# Changing a minibinder against gamma-crystallin N

The starting design is a 93-residue minibinder against gamma-crystallin N. All structures and binding outcomes here are computed predictions, with no measurements behind them.

Target: MNRVNSIRVESGAWVCFDHPDFRGQQFILEHGDYPDFFRWNSHSDHMGSCRPVGMHGEHFRLEIFEGCNFTGQCLEFLEDCPFLQSRGWAKNCINAIKVYGDGAWVLYEEPNYRGRMYVVERGDFRSFSDWEAHSARVQSLRRVVNFF

Starting design: SNPNISRIRVYASEDNDLPAPIDVDGKKLEIGISSEEAIEAAVKLAKSLVKFFKEKGLKPEVILVRRKISKEKIEEIKKKFEKELGVKVKIVD

A model of the two together, with the target as the first chain:
């Protein structure tokens, strides 16, 4: 496990993981400087793997679902949402997701883009295990800023 | 460029205080790691990326970009990368 003192993202957006082979806790890195590990990971300065986010378009569209396999209540997002309940989403969980367009999204367990985070790219996510989360808890979500 | 190839460039330097820049298909990230750990860290990160691109059906190409480092040392690093990654590694200036 490598100890990382600082990070600078010159271009692109990156998703980093605390374990090799893109496993474990995820951290989004966008253009700018992270002069200490608290800026990207409040718990540890370890980085096991890191890769660019492949999506870098301007067309953002995300659907979230109450139940697995795209069942139950559904909401569509075209812009950031700091608090899902403000859009009438009664729960603190998402059980399925469809990502469209050419822009990626970050899901957060807590409101206001806080807590554990998960990067999702275009595709169908039939349950929270498909975005490699340890639970279905999501209370905010935002677009990835992929700056070149 | 060839759409079936993904390139991983690692910038090699002997300087303790320099970031370890990594370029993946033109996207650049600089990671501040102590010099004694920087090469090991770069190998591990590249290993995950090589595996990732192979699983996506892409041909990974690994390039060591010589910066502030001797020819002898970068050849040593190249051998280490090739052993750990299982792919040919190129050196460029």
């Amino acid at each position: 496990m490598n100890r990382v003192n600082s990070i600078r993202v010159e271009s692109g957006a990156w998703v980093c993981f605390d374990h090799p082979d893109f496993r474990g806790q995820q951290f989004i890195l966008e253009h700018g400087d992270y002069p200490d590990f608290f800026r990207w990971n409040s718990h540890s300065d370890h980085m096991g793997s890191c890769r660019p986010v492949g999506m870098h378009g301007e067309h953002f569209r995300l659907e979230i679902f109450e139940g697995c396999n795209f069942t139950g209540q559904c909401l569509e997002f075209l812009e950031d949402c700091p608090f899902l309940q403000s859009r009438g989403w009664a729960k603190n969980c998402i059980n399925a997701i469809k990502v469209y367009g050419d822009g990626a999204w970050v899901l957060y367990e807590e409101p206001n883009y806080r807590g554990r985070m998960y990067v999702v790219e275009r595709g169908d996510f039939r349950s929270f295990s498909d975005w490699e989360a340890h639970s279905a808890r999501v209370q905010s979500l935002r677009r990835v800023v992929n700056f070149f | 460029s060839n759409p079936n190839i993904s390139r991983i460039r690692v910038y090699a330097s002997e300087d303790n205080d320099l970031p370890a820049p990594i370029d993946v298909d033109g996207k650049k990230l600089e990671i501040g790691i102590s010099s004694e750990e920087a090469i090991e860290a770069a190998v591990k990160l590249a290993k995950s990326l090589v595996k990732f691109f192979k699983e996506k059906g892409l041909k990974p190409e690994v390039i060591l970009v010589r910066r502030k480092i001797s020819k002898e040392k970068i050849e040593e690093i190249k051998k280490k990368f090739e052993k750990e990654l299982g792919v040919k590694v190129k050196i460029v200036d």

The binder's third strand pairs with a target strand, making backbone hydrogen bonds from Lys28, Glu30 and Gly32. Nearby, binder Val24, Lys27 and Leu29 rest against target Trp14. The binder's first helix lies across target Asp21, Phe22, Ser49 and Arg51.

Each step changes the incumbent, the best design so far. Changes come in pairs, so their separate effects are uncertain.

## Step 1: Lys44Gln/Phe52Tyr

Q: If Lys44Gln/Phe52Tyr were the only difference, would predicted binding remain the same?

A: No, it would increase. Binder Tyr52 keeps phenylalanine's packing against target Phe22 and Arg51 and adds a hydrogen bond to that arginine, a plausible source of the gain. Binder position 44 only grazes the target either way. This variant becomes the incumbent.

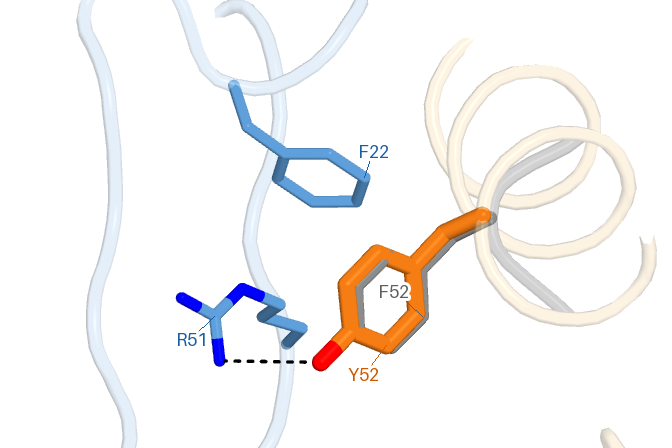
Phe52Tyr beside target Phe22 and Arg51, with the old side chain gray, the new one orange and target residues blue. Only one of the repeated predictions is pictured each time, with dashes for its possible hydrogen bonds; the text counts only contacts that most of the models share.

## Step 2: Lys28Ile/Ser34Thr

Q: Does Lys28Ile/Ser34Thr give better predicted affinity than the incumbent has?

A: No, poorer. Binder Ile28 retains the backbone bonds to target Glu10 and Ser11, and position 34 still just brushes target Asn5. The contacts do not explain the drop.

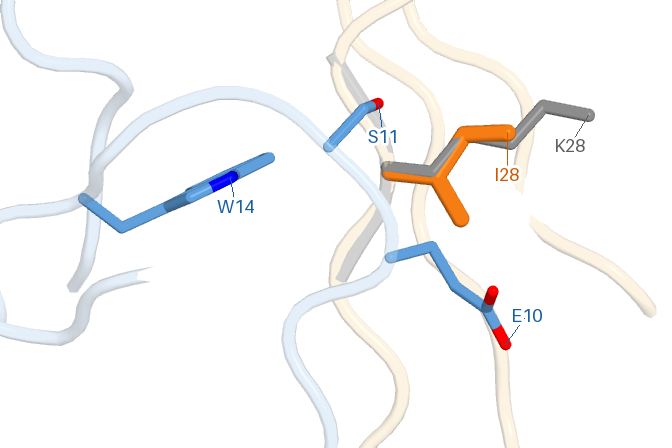
Lys28Ile with target Glu10, Ser11 and Trp14.

## Step 3: Leu45Val/Tyr52Ser

Q: Is the Leu45Val/Tyr52Ser variant predicted to bind more strongly?

A: No, far more weakly, and no reliable pose emerges. In the incumbent, Leu45 meets target Met47 and Ser49, while Tyr52 covers target Phe22 and Arg51. Shrinking both probably leaves the helix too little grip.

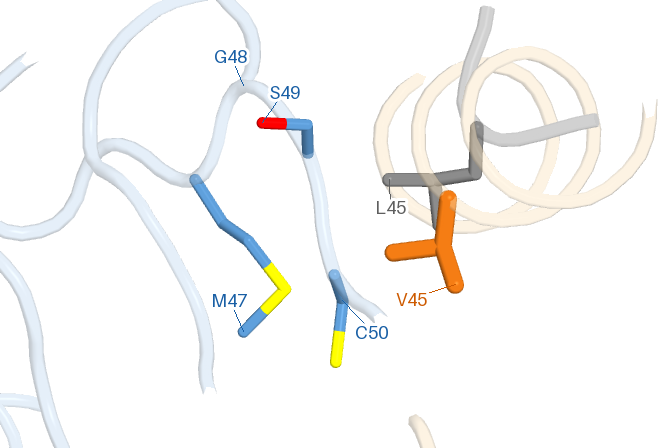
Leu45Val with target Met47, Ser49 and Cys50.

## Step 4: Glu37Gln/Tyr52Glu

Q: Is the Glu37Gln/Tyr52Glu version expected to be a better binder than the incumbent?

A: No, a much poorer one. Binder Glu52 touches target Phe22 but loses both packing and hydrogen bonding with target Arg51, despite their opposite charges. Binder position 37 stays peripheral, so the missing ring is the likelier cause.

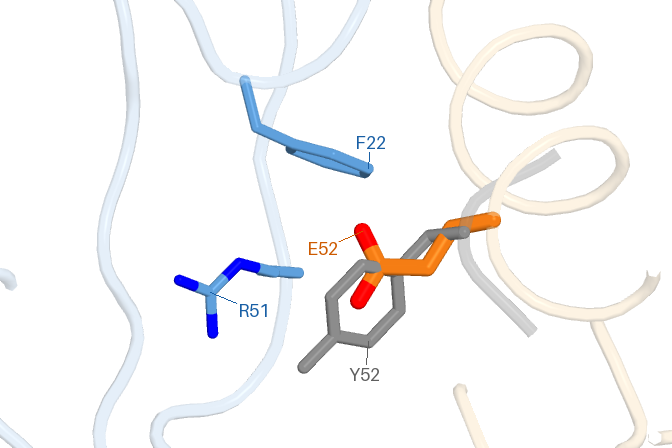
Tyr52Glu with target Phe22 and Arg51.

## Step 5: Val24Lys/Leu49Phe

Q: With Val24Lys/Leu49Phe, would predicted binding stay the same?

A: No, it would fall sharply, with the pose uncertain. Binder Val24 normally contacts target Trp14 and Pro52, and binder Leu49 contacts target Phe22 and Arg51. A charge at the first site or extra bulk at the second could spoil the fit.

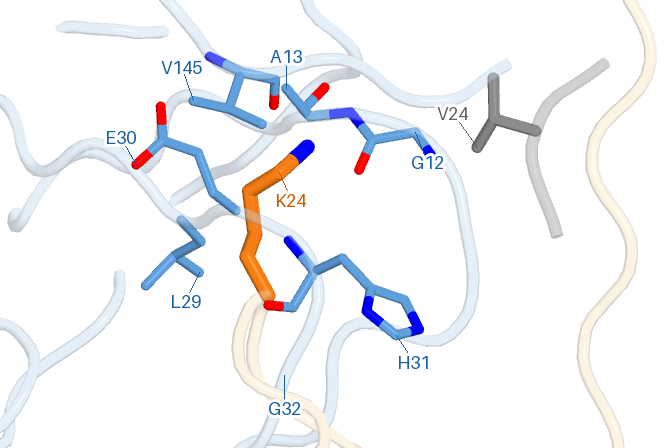
Val24Lys, with the variant laid onto the earlier pose, and target residues including Gly12, Ala13 and Leu29.

## Step 6: Leu45Asn/Ser48Asp

Q: Does Leu45Asn/Ser48Asp improve predicted affinity?

A: No, it is much poorer. Binder Asn45 gains a hydrogen bond to the backbone of target Cys50 but leaves target Met47. Binder Asp48 keeps one of serine's two bonds to target Asp21, the one to its backbone, and brings a like charge close. Either change could be responsible.

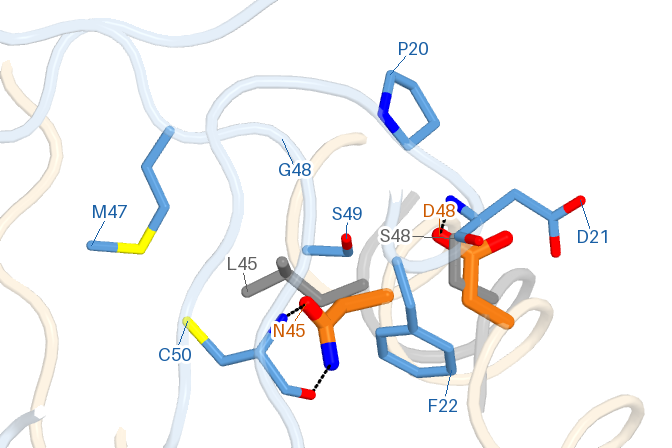
Leu45Asn/Ser48Asp with target Asp21, Phe22, Met47 and Cys50.

## Step 7: Glu30Thr/Ser48Gln

Q: Is Glu30Thr/Ser48Gln a stronger binder in the model?

A: No, weaker. Binder Thr30 keeps the backbone pairing with target Arg8 but no longer packs against it. Binder Gln48 trades both bonds to target Asp21 for one to the backbone of target Gly48. These losses may outweigh removing a negative charge near target Glu10.

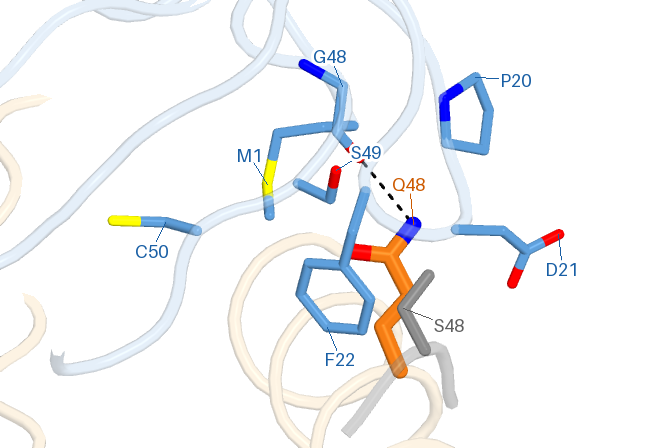
Ser48Gln with target Pro20, Asp21, Phe22 and Gly48.

## Step 8: Leu29Tyr/Leu49Ile

Q: Is the Leu29Tyr/Leu49Ile version predicted to be the better binder?

A: No, it is far poorer and has no dependable pose. The incumbent's Leu29 nestles among target Ile7, Val9, Trp14 and Cys50, where tyrosine may be too large. Binder Ile49, branched nearer the backbone than leucine, may also fit badly.

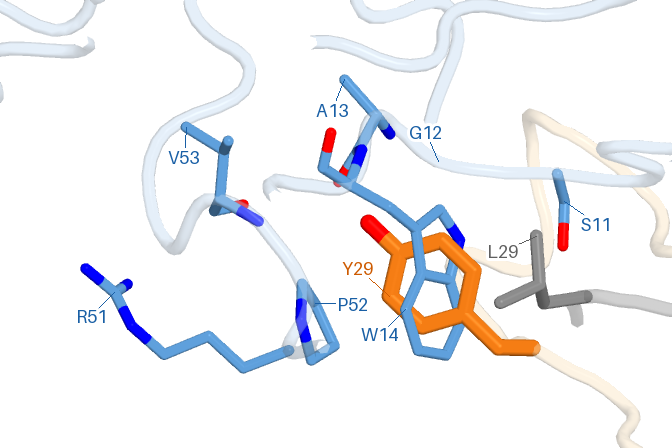
Leu29Tyr, with the variant laid onto the earlier pose, and target residues including Trp14, Arg51 and Pro52.

## Step 9: Leu45Asn/Tyr52Ser

Q: Would Leu45Asn/Tyr52Ser leave predicted binding unchanged?

A: No, it would decrease greatly. Binder Asn45 again bonds to target Cys50 and loses target Met47, while binder Ser52 loses target Arg51. Contacts with target Asn2 and Val4 also vanish. The new hydrogen bond apparently cannot replace so much packing.

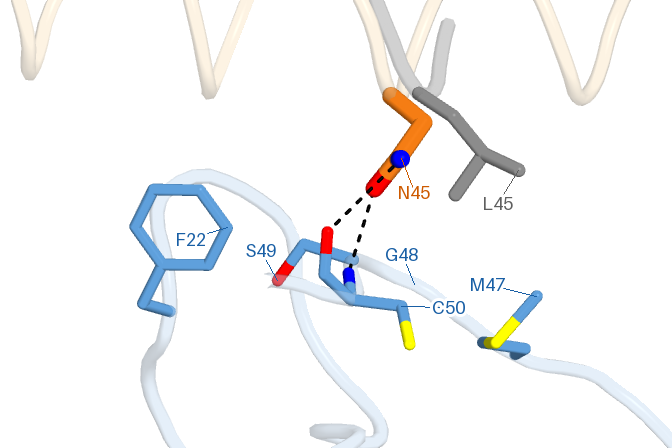
Leu45Asn with target Met47, Ser49 and Cys50.

## Step 10: Leu29Ile/Ser48Asp

Q: Does Leu29Ile/Ser48Asp give better predicted affinity than the incumbent has?

A: Yes, better. Binder Ile29 keeps target Ile7, Val9 and Trp14 but loses Cys50. Its branched side chain suits a strand, which may help. Binder Asp48 bonds to the backbone of target Asp21 and adds packing on target Ser49, despite the nearby like charge.

The contacts do not settle which change helps, but Asp48 is tolerable here, which points to Leu45Asn in step 6. This variant becomes the incumbent.

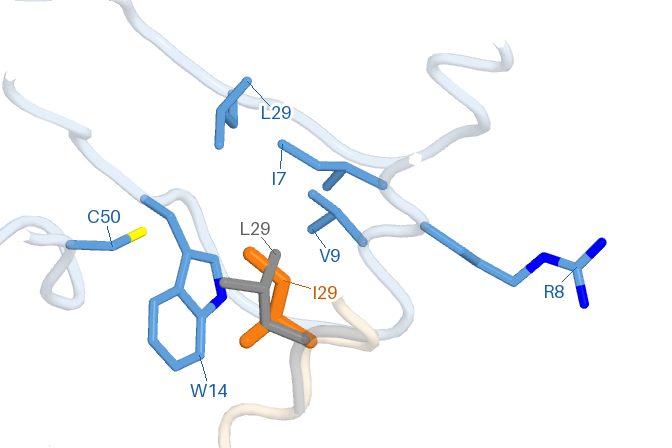
Leu29Ile with target Ile7, Val9, Trp14 and Cys50.

## Step 11: Lys27Asn/Ala42Gly

Q: Is the Lys27Asn/Ala42Gly variant predicted to be stronger?

A: No, weaker. Binder Asn27 still meets target Gly12, Trp14 and Pro52, and binder position 42 has no lasting contact either way. The contacts offer no explanation, though glycine may destabilize the helix.

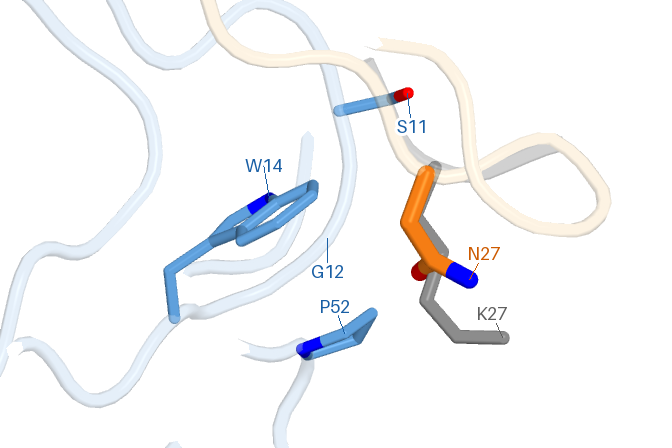
Lys27Asn with target Gly12, Trp14 and Pro52.

## Step 12: Ile29Met/Leu49Asn

Q: Is the Ile29Met/Leu49Asn version expected to outdo the incumbent?

A: No, it is much poorer. Binder Met29 keeps isoleucine's partners and regains target Cys50. Binder Asn49 bonds to that cysteine's backbone but loses target Phe22. Giving up hydrophobic packing is a plausible cost, though methionine's flexibility could also matter.

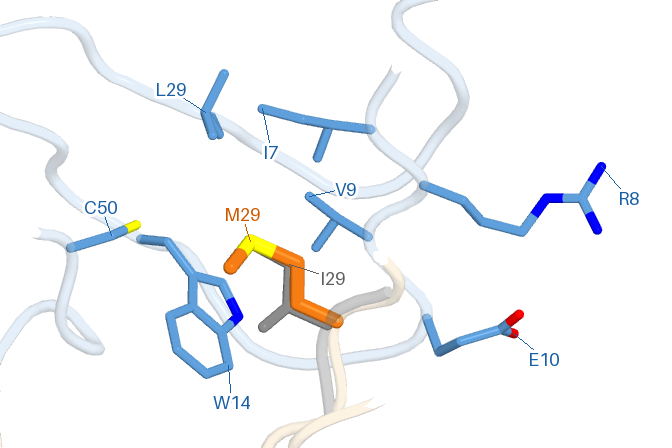
Ile29Met with target Ile7, Val9, Trp14 and Cys50.

## Step 13: Ile22Val/Tyr52Trp

Q: Would predicted binding remain the same with Ile22Val/Tyr52Trp?

A: No, it would drop steeply. Binder Trp52 packs against target Phe22 and Arg51 without tyrosine's hydrogen bond, and binder position 22 loses a faint touch on target Trp14. Contacts with target Asn2, Glu10 and Pro52 are also lost, suggesting that the larger ring may unsettle the fit.

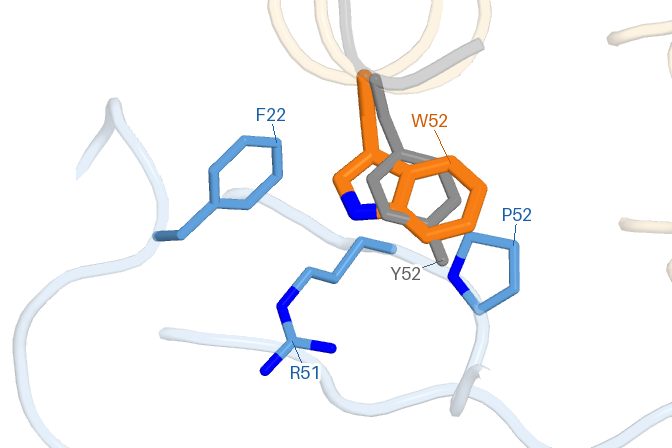
Tyr52Trp, with the old binder laid onto the new pose, beside target Phe22 and Arg51.

## Step 14: Val24Trp/Lys28Pro

Q: Does Val24Trp/Lys28Pro raise predicted affinity?

A: No, it is far poorer, and the binder sits differently. Binder Pro28 loses the bonds to target Glu10 and Ser11, consistent with proline lacking the backbone NH used in strand pairing. Binder Trp24 keeps target Pro52 but loses Trp14.

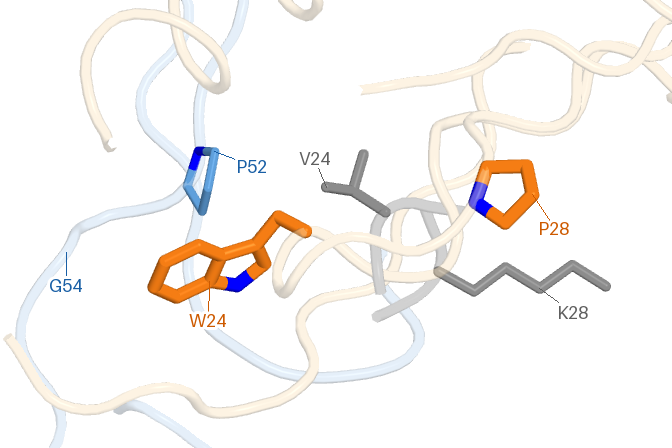
Val24Trp/Lys28Pro, with the old binder laid onto the new pose, and target Pro52 and Gly54.

## Step 15: Lys27Asp/Lys51His

Q: Is Lys27Asp/Lys51His a stronger binder in the model?

A: No, much weaker, and the pose moves. Binder Asp27 loses lysine's hold on target Gly12, Trp14 and Pro52, perhaps because a short acid suits that nonpolar patch poorly. Binder His51 only skims target Asp21, forfeiting the salt bridge.

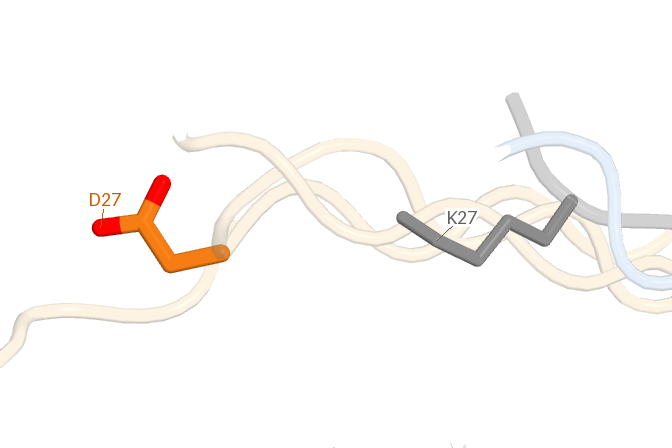
Lys27Asp, with the old binder laid onto the new pose and no target residue near enough to draw.

## Step 16: Gly26Leu/Tyr52Val

Q: Is the Gly26Leu/Tyr52Val version predicted to be the better binder?

A: No, it is far poorer, with no trustworthy pose. Binder Gly26 bonds to target Ser11 from a loop whose shape may be difficult for leucine. Binder Val52 also lacks the ring that lay against target Phe22 and Arg51.

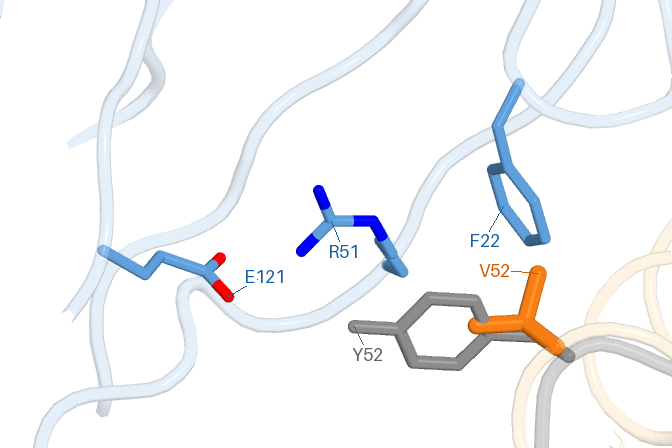
Tyr52Val, with the variant laid onto the earlier pose, and target Phe22, Arg51 and Glu121.

## Step 17: Lys28Arg/Glu30Lys

Q: If Lys28Arg/Glu30Lys were the only difference, would predicted binding remain the same?

A: Yes, about the same. Both new binder residues form salt bridges with target Glu10 and preserve the strand pairing. However, binder Lys30 loses packing on target Arg8 and puts a like charge beside it, perhaps cancelling the benefit. The incumbent stays.

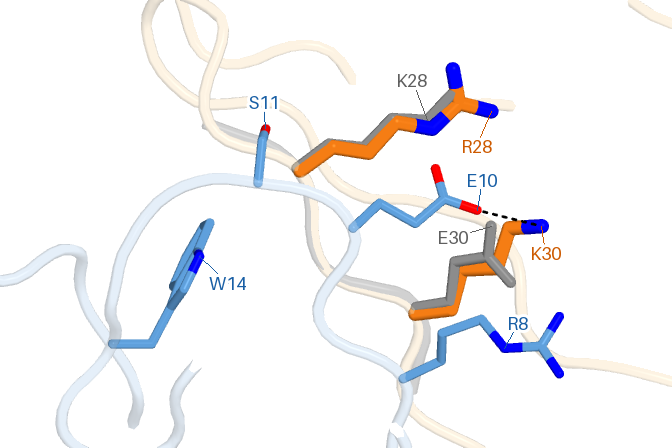
Lys28Arg/Glu30Lys with target Arg8, Glu10 and Ser11.

## Step 18: Lys27Arg/Glu30Lys

Q: Does Lys27Arg/Glu30Lys give better predicted affinity than the incumbent has?

A: No, about equal. Binder Arg27 keeps lysine's contacts, reaches target Phe148 and bonds to the backbone of target Gly54. Binder Lys30 again trades a like charge near target Glu10 for one near Arg8. The added contacts bring no evident net gain, and the incumbent stays.

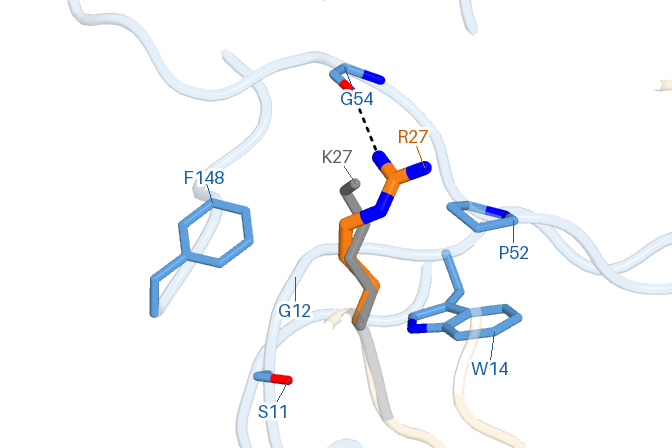
Lys27Arg with target Trp14, Pro52, Gly54 and Phe148.

## The final design

The best design comes from step 10 and carries Leu29Ile/Lys44Gln/Ser48Asp/Phe52Tyr. It is predicted to bind far better than the start, with a confidently modelled interface.

Final design: SNPNISRIRVYASEDNDLPAPIDVDGKKIEIGISSEEAIEAAVQLAKDLVKYFKEKGLKPEVILVRRKISKEKIEEIKKKFEKELGVKVKIVD

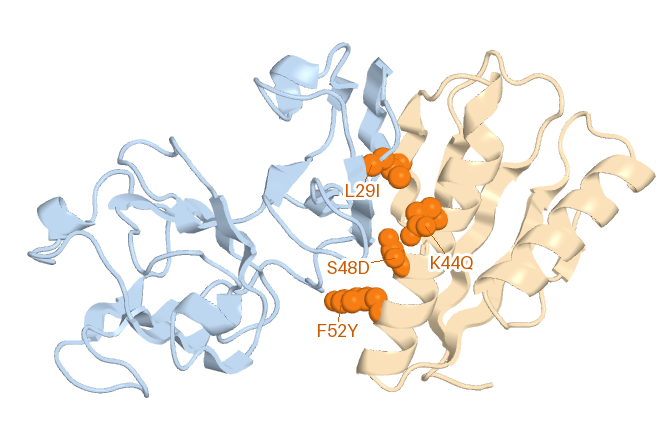
The whole final complex, target pale blue and binder pale orange, with side chains that differ from the start as orange spheres.

## What this target wants

Along the binder's strand, the predictions favor unbroken backbone pairing at positions 28, 30 and 32, with Gly26 in the preceding loop. They favor compact hydrophobic residues by target Trp14: valine at binder position 24 and isoleucine at 29. Lysine or arginine suits binder positions 27 and 28, while 30 accepts glutamate or lysine.

On the binder's helix, they favor leucines at 45 and 49, Lys51 opposite target Asp21, and Tyr52 against target Phe22 and Arg51. Binder position 48 does well with serine or aspartate, both of which bond to the backbone of target Asp21.

With the caution that every change had a partner, the predictions argue against proline in the pairing strand, bulky rings at binder positions 24 and 29, short polar residues at 27, 45 and 49, and a small, acidic or oversized residue at 52.